The starting design is an 85-residue minibinder directed at a contact-dependent growth inhibition system immunity protein from Cellulosimicrobium. All structures and outcomes described here are computed predictions, not measurements.

Target: MTFRPTLDQVLGSTLHQDWREDFPSADAAVRSYVVEMTDEEKRDAAHEIDALLRECPAEVDFDLLVEHGYGACLYSWDVGMPLREWFDGALRTIFQT

Starting design: SRIEIEAEREGDVYVITVRTDEYVFRVRLRVPEDVEILSVFAFLFPDSLRIVVAYRRDGEIRFMQIDVPLSKSGETVEKDYEELQ

The binder meets the target mainly through its strands. Binder Phe41, Phe43, Val52 and Phe63 cover a largely helical target patch that includes Leu64, Leu65, His68 and Tyr70. Binder Ile3, Ile5 and Leu44 lie against the target's N-terminal loop, around Met1 and Phe3.

## Candidate 1: F41Y

F41Y adds a hydroxyl to Phe41, which sits on the binder's fourth strand against target Leu52, Glu55, Cys56 and Leu65. The variant's predicted grip is looser than that of the starting design. No reliable pose emerges, perhaps because the hydroxyl is costly to bury beside leucines.

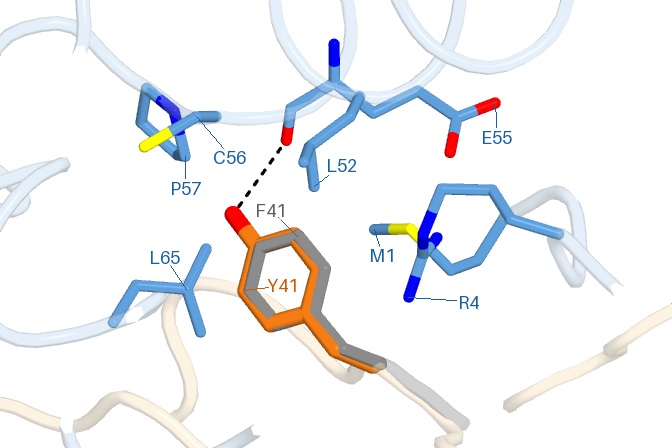
F41Y, with the old side chain gray, the new one orange, and target residues including Leu52, Cys56 and Leu65 blue. Here and below, any dashes link polar atoms that lie close in one sampled model; some don't hold up in repeat predictions, and the text doesn't count them.

## Candidate 2: F41Q and F43L

F41Q replaces the same ring with an amide, while F43L shrinks a strand neighbor that contacts target Leu65, Gly69 and Tyr70. As far as predicted binding goes, the pair is strongly detrimental. The binder cannot be placed with confidence. Lost aromatic packing is a plausible cause, though the two effects cannot be separated.

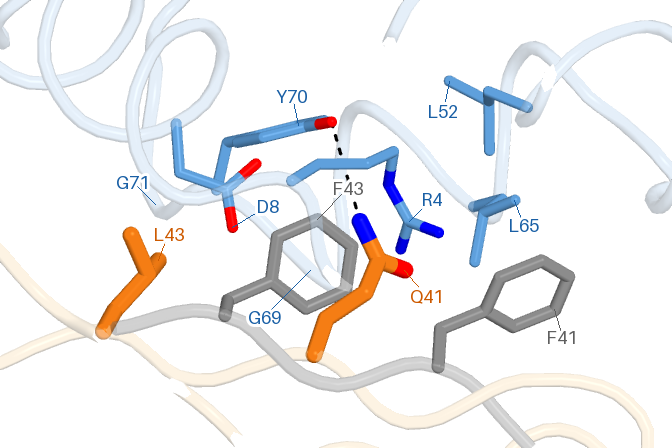
F41Q and F43L with target Leu52, Leu65, Gly69 and Tyr70.

## Candidate 3: V40L

V40L lengthens a fourth-strand valine that grazes target Met1. The modelled grip neither tightens nor loosens appreciably, so the starting design is retained. Leucine rests more fully against Met1, but contact with a potentially mobile chain end may be worth little.

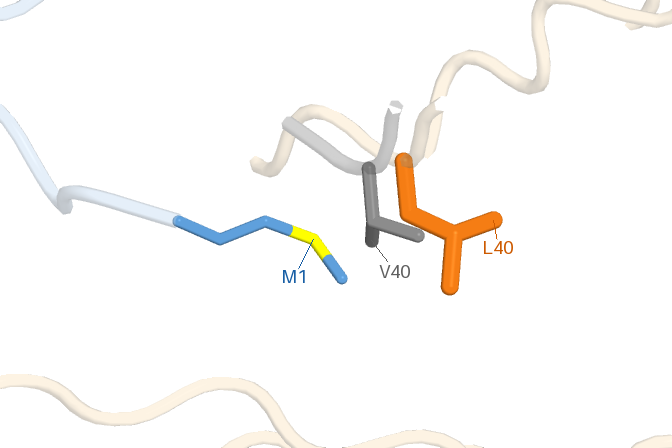
V40L beside target Met1.

## Candidate 4: F41R and R50Q

F41R puts a charge in place of the ring facing target Leu52 and Leu65. R50Q neutralizes a fifth-strand arginine that brushes target His68, Gly69 and Gly71. The model suggests that together they leave affinity far lower than before. No dependable pose results, and either edit could be responsible.

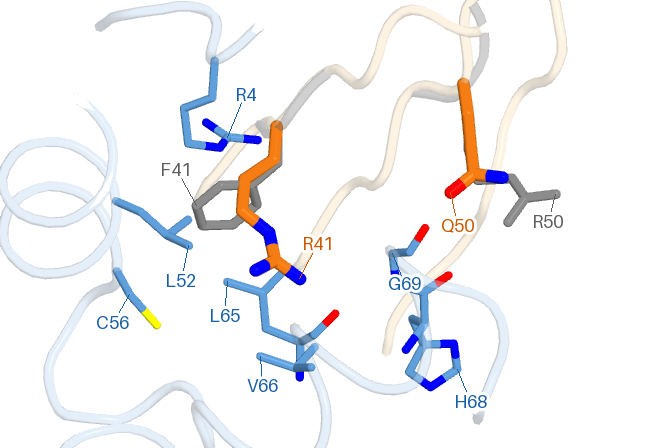
F41R and R50Q laid onto the earlier pose, with target Leu52, Leu65, His68 and Gly69.

## Candidate 5: I3V and L44F

I3V trims a first-strand residue touching target Phe3 and Pro5, and L44F enlarges a fourth-strand residue also touching Phe3. The variant's predicted grip is tighter, making it the best design so far.

Both new residues contact target Phe3, and binder Phe44 gains a backbone hydrogen bond to target Asp8. Binder Phe45 now reaches target Gly12 and Tyr70, while binder Phe41 replaces Ser39 against target Pro57. The paired size changes may seat the fourth strand better, although neither can be credited alone.

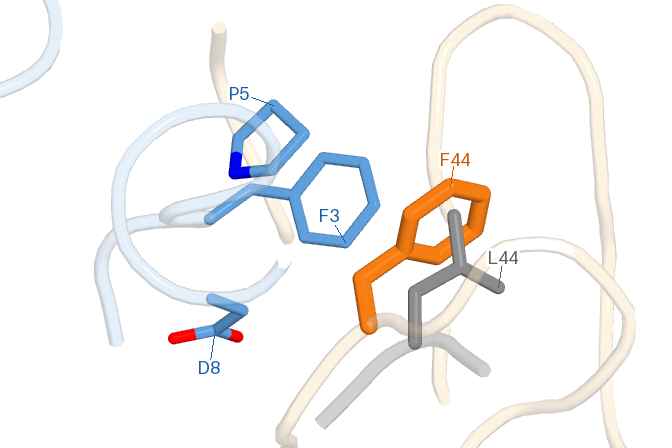
L44F with target Phe3, Pro5 and Asp8.

## Candidate 6: F43M and F63M

Methionine replaces binder Phe43, which contacts target Asp8, Leu65, Gly69 and Tyr70, and sixth-strand Phe63, which contacts target Val60, Leu64, Leu65 and His68. For computed binding, the combination is highly detrimental. The pose becomes uncertain, suggesting that flexible chains substitute poorly for at least one of these flat rings.

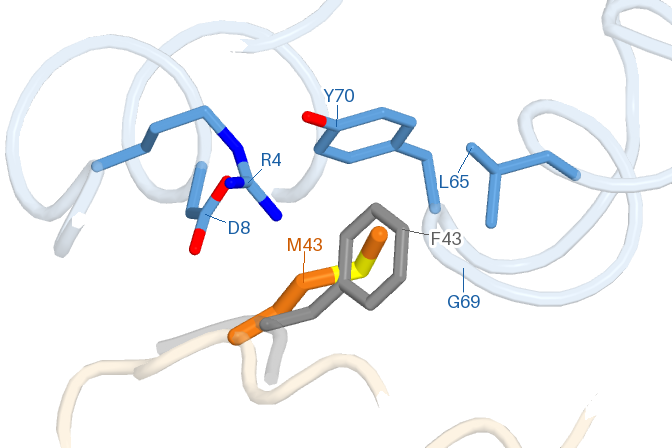
F43M with target Asp8, Leu65, Gly69 and Tyr70.

## Candidate 7: F43K

F43K exchanges the ring lying against target Leu65 and Tyr70 for lysine. The predicted grip is about unchanged, and the edit is not kept. The binder, however, adopts a different pose, with Lys43 against target Glu59. The result therefore does not show that lysine suits the original site.

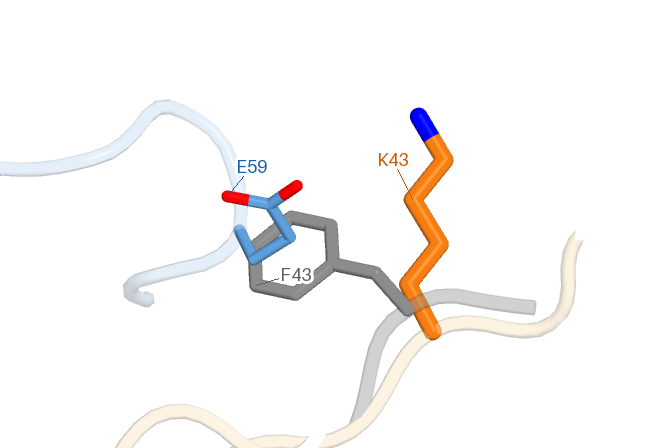
F43K and target Glu59, with the old binder laid onto the new pose.

## Candidate 8: S1V and F43E

S1V alters the binder's first residue, which rests on target Phe3, and F43E makes the position beside target Asp8 and Leu65 acidic. The model suggests much lower affinity and offers no trustworthy pose. Burying a carboxylate near Asp8 is probably unfavorable, though S1V may contribute.

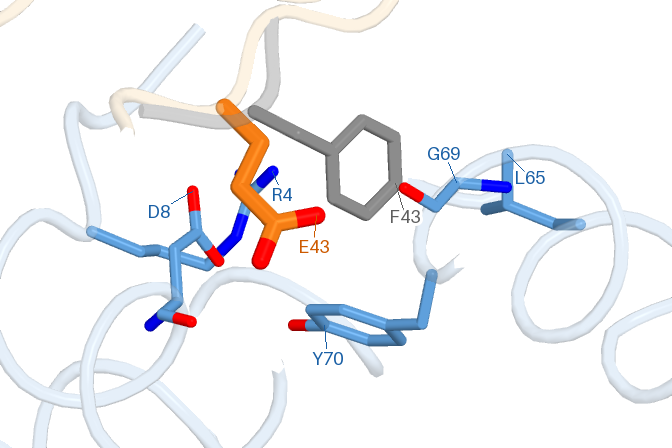
F43E laid onto the earlier pose, with target Asp8, Leu65 and Tyr70.

## Candidate 9: L38G

L38G removes a fourth-strand side chain that only skims target Glu59 in the best design so far. The variant's predicted grip is far looser, with no well-defined pose. So small a contact does not explain the loss; glycine may instead destabilize the strand.

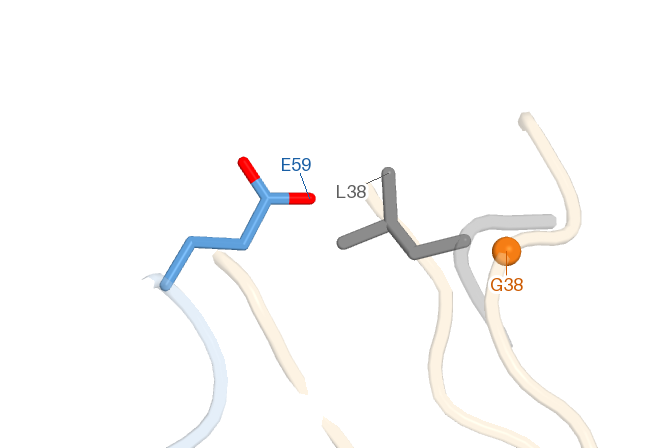
L38G laid onto the earlier pose, beside target Glu59.

## Candidate 10: S1M and F44Y

S1M and F44Y change two binder residues that touch target Phe3, the latter also bonded through its backbone to target Asp8. In terms of predicted binding, the pair is detrimental. Binder Met1 merely grazes target Pro5, Tyr44 keeps the hydrogen bond, and binder Ser39 regains target Pro57. Both edited positions lose their packing on Phe3, which may account for the decline.

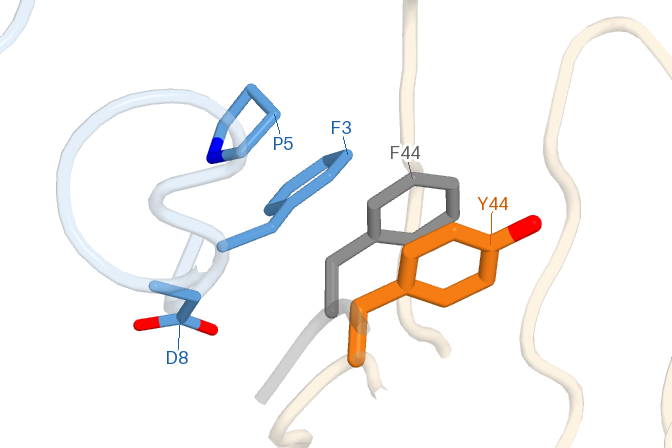
F44Y with target Phe3, Pro5 and Asp8.

## Candidate 11: R2E

R2E reverses the charge of a first-strand residue in light contact with target Phe3. The modelled grip tightens, and this becomes the best design so far. Glutamate only brushes target Met1, Thr2 and Phe3, so contacts explain little. A better charge match with the target's N-terminal region is one possibility.

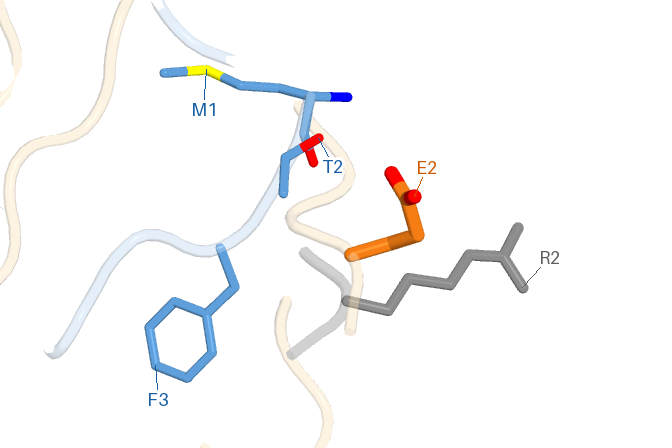
R2E with target Met1, Thr2 and Phe3.

## Candidate 12: A54Q and Q65A

A54Q extends a fifth-strand residue that grazes target Val60, while Q65A shortens a sixth-strand residue that grazes target His68. The model suggests higher affinity, and both edits are carried forward. Binder Gln54 lightly touches target Glu59 and Val60, Ala65 stays near His68, and binder Val52 gains contact with target Leu65. The pair may let the sheet settle closer to the helix.

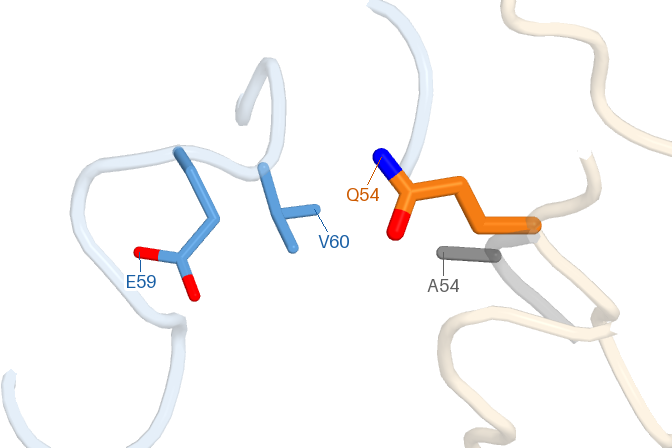
A54Q with target Glu59 and Val60.

## Candidate 13: R50A

R50A truncates binder Arg50, which now lies against target Gly69 and hydrogen-bonds to its backbone. The variant's expected grip is much looser. Alanine scarcely reaches target Leu65, and the pose shifts. Despite new contacts elsewhere, binder Ser1 and Val3 lose their backbone pairing with target Phe3 and Met1. Arginine probably helps hold the binder in register.

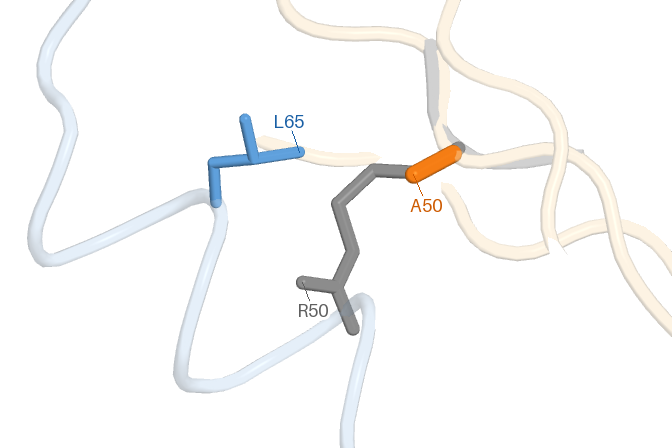
R50A and target Leu65, with the old binder laid onto the new pose.

## Candidate 14: F43L

F43L, now alone, removes the ring contacting target Asp8, Leu65, Gly69 and Tyr70. For predicted binding, it is severely detrimental. Leucine retains only Gly69 and Tyr70. Binder Phe63 gains target Asp61, but binder Phe44 loses its bond to Asp8 and Pro46 leaves target Gln9. Leucine appears too small to span this site.

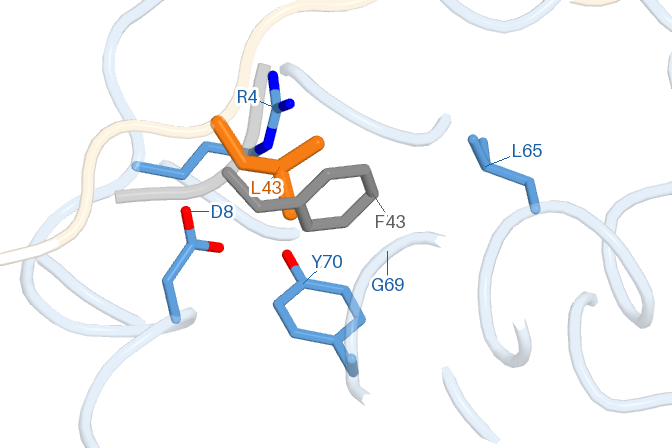
F43L with target Asp8, Leu65, Gly69 and Tyr70.

## Candidate 15: F41E

F41E introduces an acid where the binder's ring meets target Pro57, Val60 and Leu65. The computed grip loosens sharply. Glutamate keeps Leu65, reaches target Met1 and forms a salt bridge with target Arg4, but gives up Pro57 and Val60. Binder Val3 also loses its packing on target Met1. The ion pair apparently cannot repay the lost nonpolar contact.

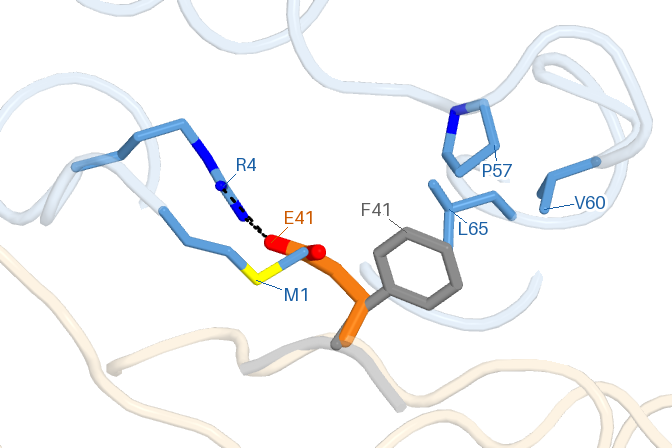
F41E with target Met1, Arg4, Pro57, Val60 and Leu65.

## Candidate 16: E22D and F44Y

E22D shortens a binder loop residue with no lasting target contact, and F44Y adds a hydroxyl to the ring on target Phe3. The model suggests that the pair leaves affinity lower than before. Binder Asp22 remains uninvolved, while Tyr44 contacts target Phe3 and Pro5 and keeps the backbone bond to target Asp8. These contacts do not explain the loss. Tyrosine is suspect because both candidates carrying it decline, but it is never tested alone.

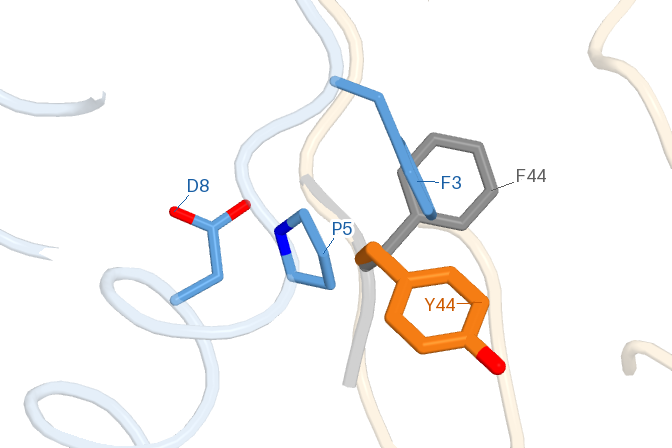
F44Y beside target Phe3, Pro5 and Asp8.

## The resulting design

The best design overall is candidate 12, which carries R2E, I3V, L44F, A54Q and Q65A. It is predicted to bind far better than the starting design, with a confidently modelled interface.

Final sequence: SEVEIEAEREGDVYVITVRTDEYVFRVRLRVPEDVEILSVFAFFFPDSLRIVVQYRRDGEIRFMAIDVPLSKSGETVEKDYEELQ

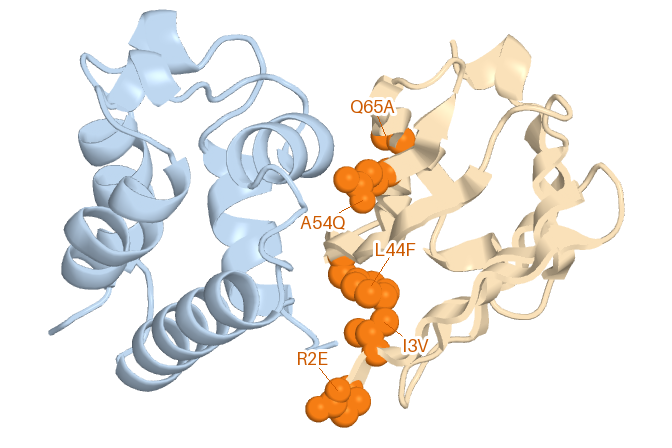
The final complex, with the target pale blue, the binder pale orange and side chains that differ from the start as orange spheres.

The predictions favor a binder that engages both the target's helical patch and its N-terminal loop. At the patch, they favor phenylalanine at binder position 41, against target Pro57, Val60 and Leu65, and at 43, spanning target Asp8, Leu65, Gly69 and Tyr70. Binder Val52 and Phe63 extend this nonpolar face, Arg50 bonds to the backbone of target Gly69, and Gln54 with Ala65 is preferred as a pair.

Along the loop, binder Ser1 and Val3 pair with the target backbone, and Glu2 hydrogen-bonds to the backbone of target Met1 in the final model. Binder Val3 and Phe44 together suit target Phe3, while the backbones of binder Ala42 and Phe44 bond to target Arg4 and Asp8.

The predictions disfavor tyrosine or glutamate at binder position 41, leucine at 43, alanine at 50 and glycine at 38. Other polar residues at 41, glutamate at 43, methionine at 43 and 63, and tyrosine at 44 fare poorly in combinations, where individual blame is less certain. Lysine at 43 preserves predicted binding only in a different pose.